The target was a DUF86 domain-containing protein from Paraburkholderia, or possibly one domain of it. Its binding site was a surface of several helices and their connecting loops, where hydrophobic side chains lay close to acidic ones.

Target sequence: MRKKDLRTVDYVEHMLEAIRRIFEYTATLSWAQFEATSIVIDAVVRNFEVIGEAARNVMLEDPEFVAAHPEIPWQTVYGTRNRISHGYYAINTEVIWQTIQHDLHELQSALLQLKP

The binder was a 126-residue nanobody that began as: EVQLVESGGGLVQAGGSLRLFCAASGFTFRGYAMAWLRQAPGKRREWVADIGFLGRTRYADSVKDRFTISRDNAKNTVSLQMNSLKPEDTAIYFCARKLLPVIYGSGDIDELYDYWGQGTQVTVSS

The two are predicted to dock like this:
Amino acid sequence: MRKKDLRTVDYVEHMLEAIRRIFEYTATLSWAQFEATSIVIDAVVRNFEVIGEAARNVMLEDPEFVAAHPEIPWQTVYGTRNRISHGYYAINTEVIWQTIQHDLHELQSALLQLKP
Amino acid sequence: EVQLVESGGGLVQAGGSLRLFCAASGFTFRGYAMAWLRQAPGKRREWVADIGFLGRTRYADSVKDRFTISRDNAKNTVSLQMNSLKPEDTAIYFCARKLLPVIYGSGDIDELYDYWGQGTQVTVSS
């Protein structure tokens, strides 16, 4: 086991914990409740940022692992931040909600199958 | 460069079938969710179906049980099988590459997608 394998395992675990928190925070909410609850929205946004940063760290520090696992959307997870315009846009709550309800489940499933 | 090229559109009678194809290049295709959207004349673009990078499918209610989205990671293609076509299905159909969340934005549904094809026309006559 290489030293970077231990760091990669930590980053993947950070992604999984952030996903678990997002699901925990939203599990009992309808769309209307989610849209209306700014403290939950803020917590969800923070955890998406954790997911993106962890993916970025894997891409920078362990490119061999990234190349070995093309089933994980590394570039998409990392690249979503490239579209944020500082100071001029609201949080995109509908897009976040759709991601939680559909795409985030696939990301979680793929990450659970990883063997660093 | 990322390219998405749709094909398979055309004129078909109501009740008929068409199969649309989207050829993808310039990126690691298997790692991306993909979608089909459509735009009828004078209407807003509407989501039709998407397929996740692990193959999970989702459909708009208006096409459920008639349309089937599929992907072939070996050929870098997404397909849309359209059965029991209705005049209401007449539109330009677009293939799009889906992003994971855009945390900040204008709320426009088109912000879910970063690359689009030029579209293929589907016309359903009665």

All structures and binding outcomes here were computed predictions, not measurements. Residues are numbered sequentially along each chain, without an antibody numbering scheme. Each mutant was built on the running best, initially the starting design.

For I103F, the model predicted essentially unaltered binding. In the binder's CDR3, Ile103 lay against target Val45, Phe48 and Ile96 and made a backbone hydrogen bond with Asn92. Phenylalanine kept all but the Val45 contact, suggesting that this hydrophobic patch tolerated a ring without rewarding it. Isoleucine stayed.

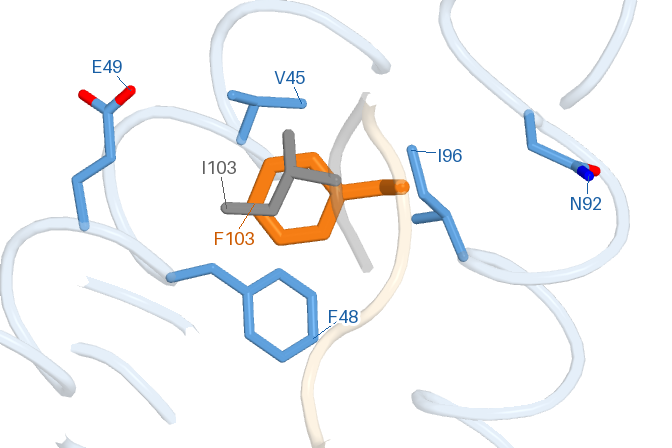
I103F beside target Val45, Phe48, Asn92 and Ile96, with the old side chain gray, the new one orange and target residues blue. Dashes in these pictures mark polar contacts in a single prediction; the discussion ignores those that don't recur across predictions.

Were the binder to take on R30Y/L54M, the predicted result would be weaker binding. Arg30 in CDR1 had touched target Pro70, while Leu54 in CDR2 had rested on target Glu106 and Ala110, its backbone hydrogen-bonded to Glu106. The mutant could not be placed reliably on the target, so neither mutation could be singled out, and both were dropped.

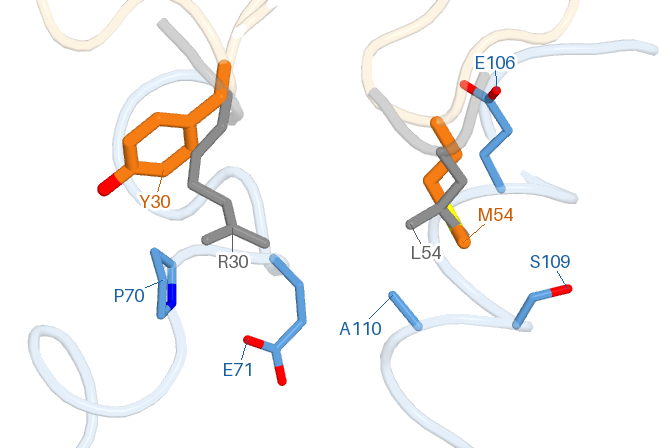
R30Y/L54M with target Pro70, Glu71, Glu106 and Ala110.

For the L54K mutant, binding was expected to be weaker than the running best's. A lysine near target Glu106 might look attractive, but no dependable complex emerged. Its charge may have been a poor exchange for leucine's nonpolar contact with target Ala110.

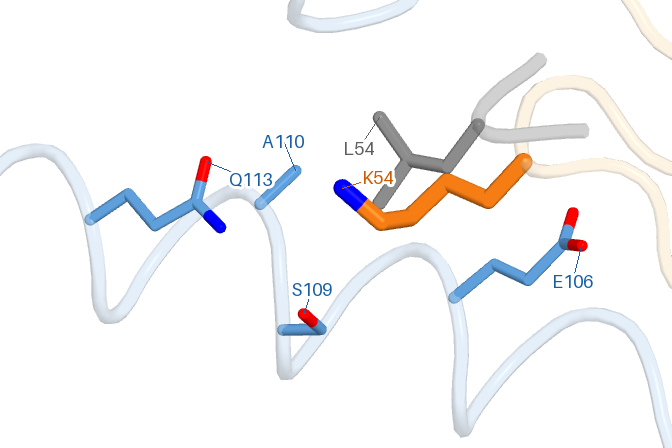
L54K near target Glu106, Ser109 and Ala110.

With Y32W/G52D, the target was predicted to be held more weakly. Binder Tyr32 had only grazed target Gln75 and Thr76, and binder Gly52 had just reached target Glu106. The mutant's position was uncertain; repulsion between the new aspartate and Glu106 was one plausible cause, and tryptophan's bulk another.

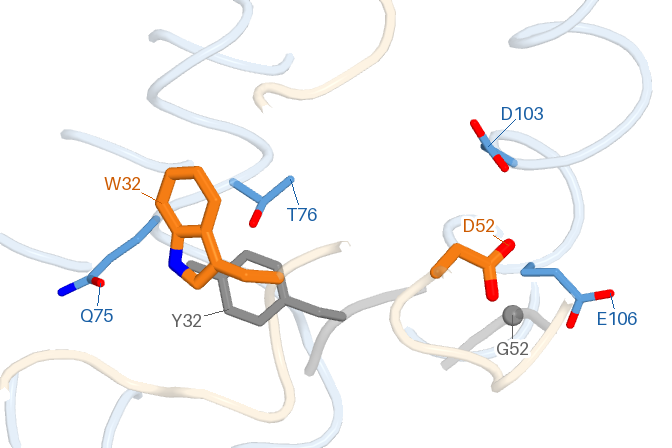
Y32W/G52D with target Gln75, Thr76, Asp103 and Glu106.

Next came G31M/L100Q, and predicted binding deteriorated. Gly31 in CDR1 had skirted target Pro70 and Pro73, while Leu100 in CDR3 had pressed against target Thr76 and Asp103. Making a packed leucine polar may have been costly, but without a trustworthy complex the cause remained open.

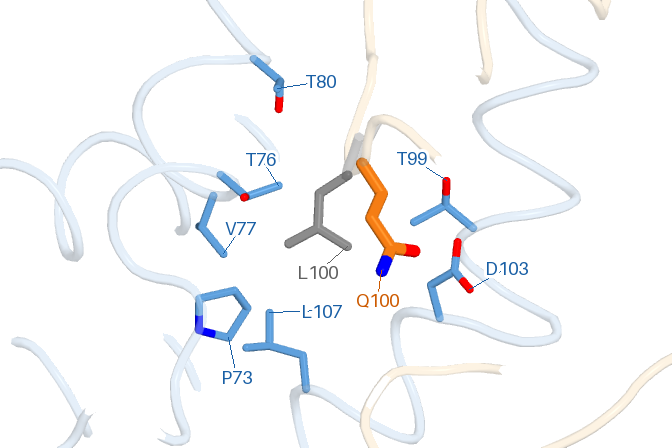
L100Q among target Pro73, Thr76, Val77 and Asp103.

Relative to the running best, R30D/G107N weakened the modelled association. The first mutation reversed a charge beside target Pro70 and near Glu71, possibly inviting repulsion. The second replaced a flexible CDR3 glycine that had brushed target Asn92 and Glu94. No clear binding geometry emerged to distinguish their effects.

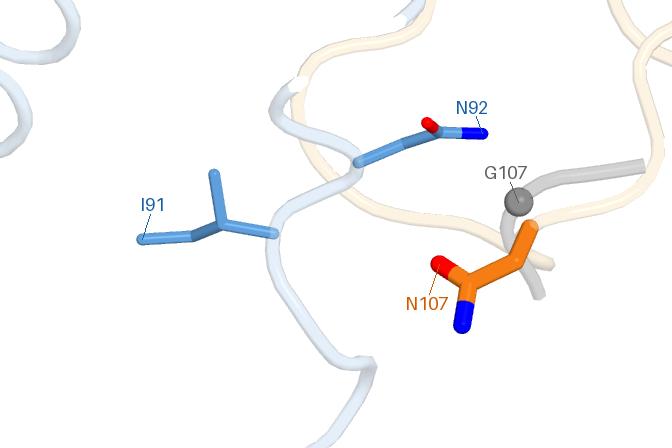
G107N beside target Ile91 and Asn92.

For G105H, the model returned impaired binding. Binder Gly105 had formed a backbone-to-backbone hydrogen bond with Ala90 in a target loop. Such a bond needs no particular side chain, so histidine's polar ring may have suited the surroundings poorly, although the mutant's placement was too uncertain to tell.

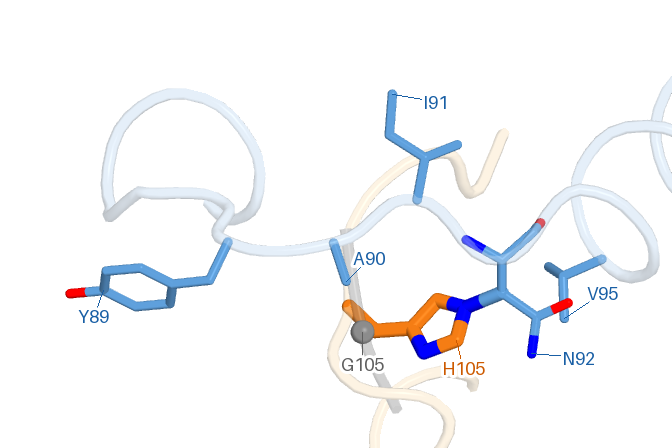
G105H alongside target Tyr89, Ala90, Ile91 and Asn92.

Giving the binder I103F/G107D resulted in a predicted loss of binding strength. No convincing complex showed what became of the contacts around target Phe48 and Asn92. Because I103F alone had been neutral, suspicion fell on G107D, which removed the glycine's flexibility and put an acid near target Glu94. The starting design remained the running best.

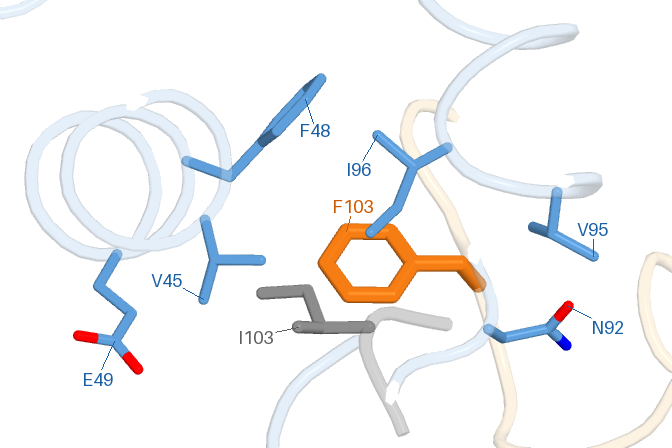
I103F, with the mutant laid onto the earlier design's pose, near target Val45, Phe48 and Ile96.

The G31P mutant was expected to bind more strongly than the running best. Where glycine had hardly reached the target, proline packed against its Pro73. Binder Arg30 also gained contact with target Glu71, and binder Phe53 with target Ala110. Proline's compact ring probably added nonpolar surface while steadying CDR1. G31P was carried forward.

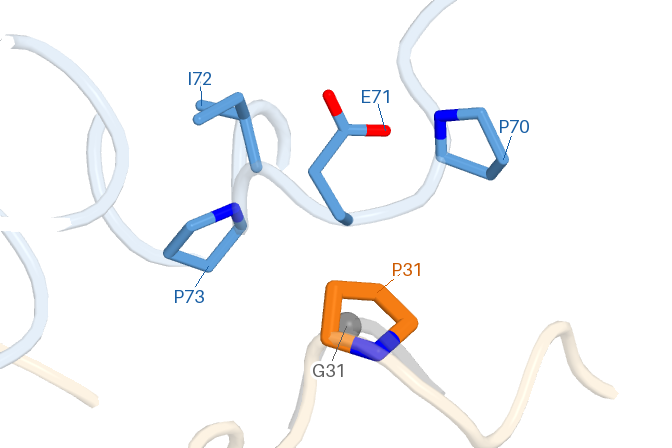
G31P with target Pro70, Glu71, Ile72 and Pro73.

With P101L/G105L, the target was predicted to be held far more tightly. Binder Pro101 had touched target Phe48, Thr80 and Thr99; leucine kept Phe48, reached Ile51 and Val77, and hydrogen-bonded to Thr80 through its backbone. Binder Leu105 preserved the bond to target Ala90 and added packing against Asn92.

Elsewhere, binder Arg58 and Leu100 gained packing with target Gln98 and Pro73, respectively, while binder Ile103 lost target Ile96 and binder Tyr104 lost a hydrogen bond to target Glu49. Filling a hydrophobic recess and freeing the backbone amide that proline lacks could explain the gain, but neither mutation was tested alone. Both joined the running best.

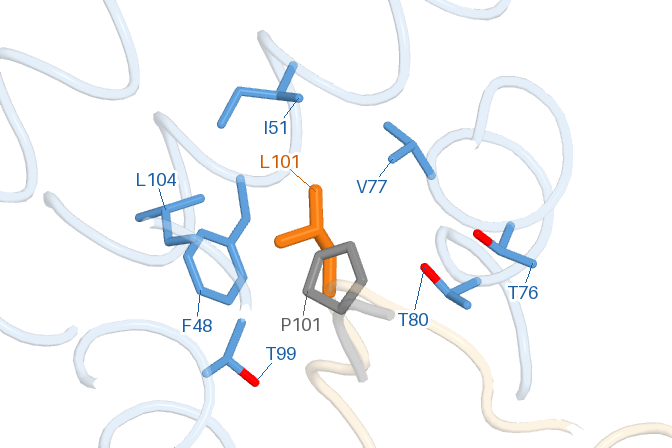
P101L among target Phe48, Ile51, Val77 and Thr80.

After I109P, predicted binding persisted about unchanged. Neither residue at this CDR3 position touched the target consistently, which probably explained the indifference. Binder Tyr104 picked up target Ala90, while binder Leu100 lost target Val77. The mutation was not kept.

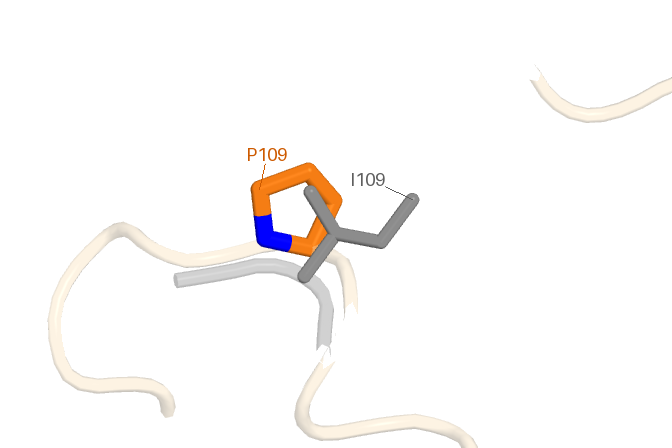
I109P, with no target residue close enough to be drawn.

Relative to the running best, R56S/S106D scarcely altered the computed association. In CDR2, serine gave up arginine's contact with target His102 but kept the packing and backbone hydrogen bond with Glu106, apparently the more useful interactions. Binder position 106 stayed at the fringe, near target Tyr88. Neither mutation was retained.

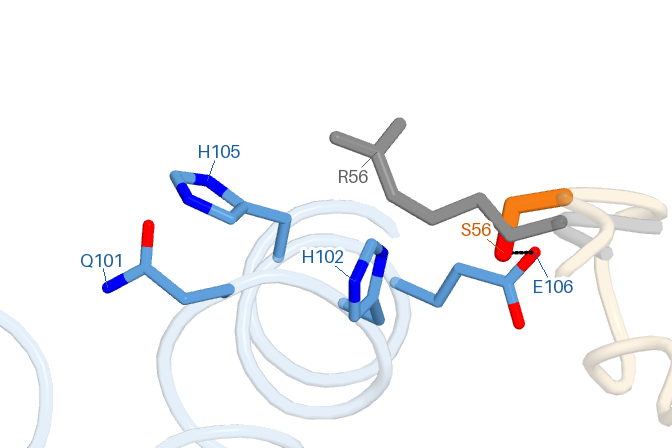
R56S near target His102, His105 and Glu106.

The model indicated much the same binding for E111D. Binder Glu111 had only brushed target Arg83, and the shorter aspartate lightly touched both Arg83 and Tyr89. With the charge conserved and the contact marginal, little seemed at stake, and glutamate stayed.

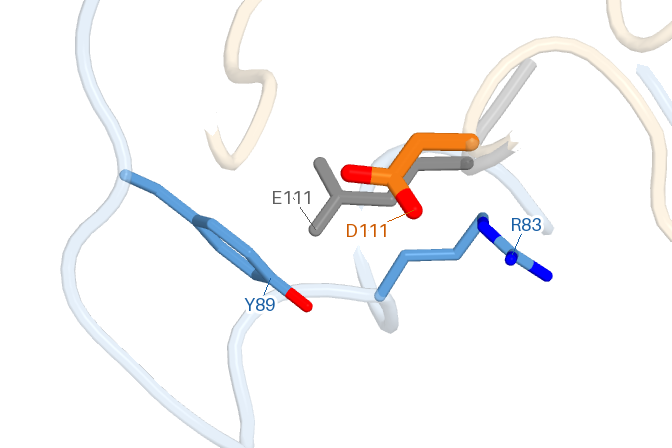
E111D with target Arg83 and Tyr89.

Were the binder to acquire L100T/L101W, binding would be expected to decline. Binder Leu100 had packed against target Pro73, Val77 and Asp103, with a backbone bond to Thr80, whereas threonine merely skimmed Thr99 and Asp103. Tryptophan touched many target residues, including Val77, Leu104 and Leu107, but abandoned Phe48 and Ile51. Its broad surface apparently could not offset what the two leucines had supplied, and the pair was discarded.

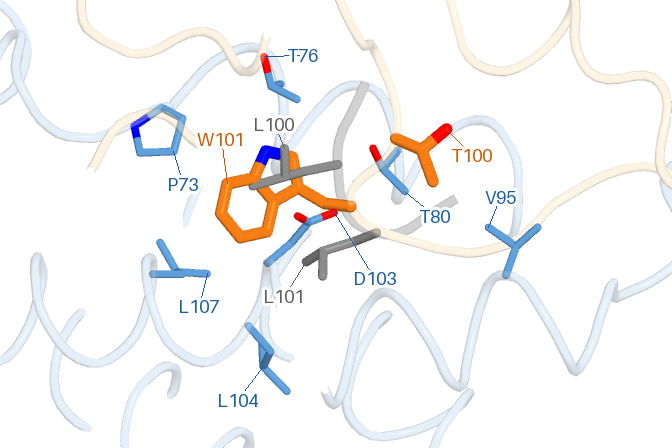
L100T/L101W among target Pro73, Thr76, Thr80, Asp103, Leu104 and Leu107.

For R58N/L101Q, expected binding fell below the running best's. Binder Asn58 still touched target His102 but lost arginine's hydrogen bond and packing with Gln98. Binder Gln101 kept target Phe48 and Thr80 but lost Ile51 and Val77, consistent with a polar amide suiting that recess poorly. CDR3 also lost its backbone bonds to target Ala90 and Asn92. New contacts from binder Trp47 and Asp50 to target His102 did not appear to compensate.

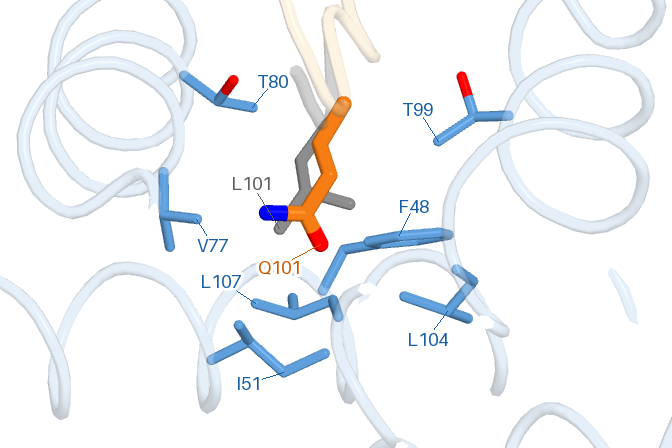
L101Q with target Phe48, Ile51, Val77 and Thr80.

With P31W/L105T, the modelled hold on the target loosened. Binder Trp31 hydrogen-bonded to the backbone of target Pro70 and touched Glu71, but left Pro73. Binder Thr105 kept the bond to target Ala90 and traded packing against Asn92 for a hydrogen bond. Binder Phe53 also lost target Leu107. The new hydrogen bonds, which must compete with water, may have been worth less than the lost packing. The pair was set aside.

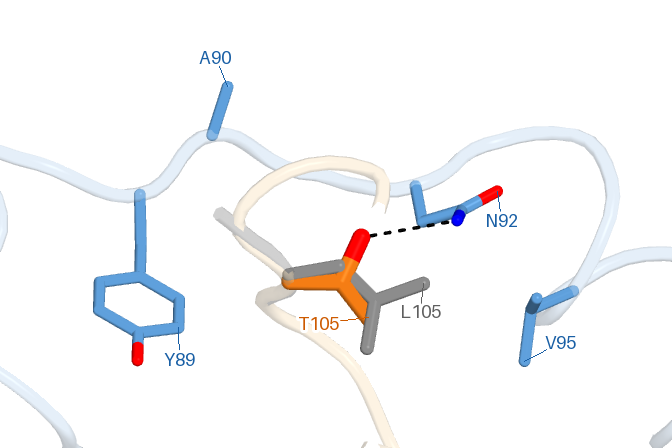
L105T beside target Tyr89, Ala90, Asn92 and Val95.

On introducing R56K, predicted binding stayed about level. Lysine reproduced arginine's packing against target His102 and Glu106 and its backbone bond to Glu106, though binder Leu100 lost target Val77. As with serine, the side chain's identity seemed to matter little, and arginine was retained.

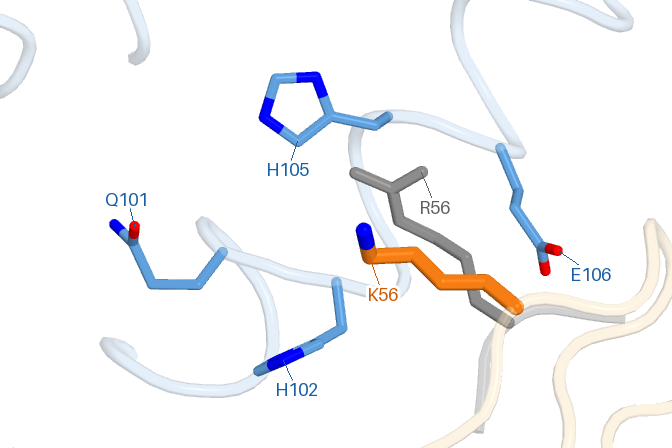
R56K near target Gln101, His102 and Glu106.

The best design overall was G31P/P101L/G105L, predicted to bind far better than the start, with moderate confidence in its modelled interface.

Final sequence: EVQLVESGGGLVQAGGSLRLFCAASGFTFRPYAMAWLRQAPGKRREWVADIGFLGRTRYADSVKDRFTISRDNAKNTVSLQMNSLKPEDTAIYFCARKLLLVIYLSGDIDELYDYWGQGTQVTVSS

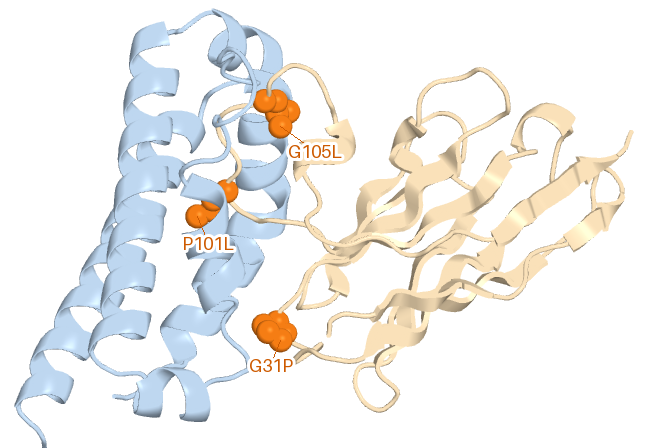
The whole final complex, with the target pale blue, the binder pale orange and the side chains of G31P/P101L/G105L as orange spheres.

Against this target, the predictions favored a hydrophobic CDR3 secured by backbone hydrogen bonds. Leucines at binder positions 100 and 101 covered target Phe48, Ile51, Pro73 and Val77. Isoleucine or phenylalanine at 103 and leucine at 105 lay along the target's Ala90 to Asn92 loop. In CDR1, a compact proline at 31 suited target Pro73. The best design also retained the CDR2 backbone bonds to target Glu106, with nonpolar side chains at binder 53 and 54, and a salt bridge from binder Lys98 to target Asp103, though positions 53 and 98 were never varied.

Binder positions 56, 106, 109 and 111 tolerated the changes tried. The predictions disfavored lysine at 54 and histidine at 105. Less certainly, since the evidence came from paired mutations, they argued against replacing binder Arg30 or Gly107, making 100 or 101 polar, or putting tryptophan at 31 or 101.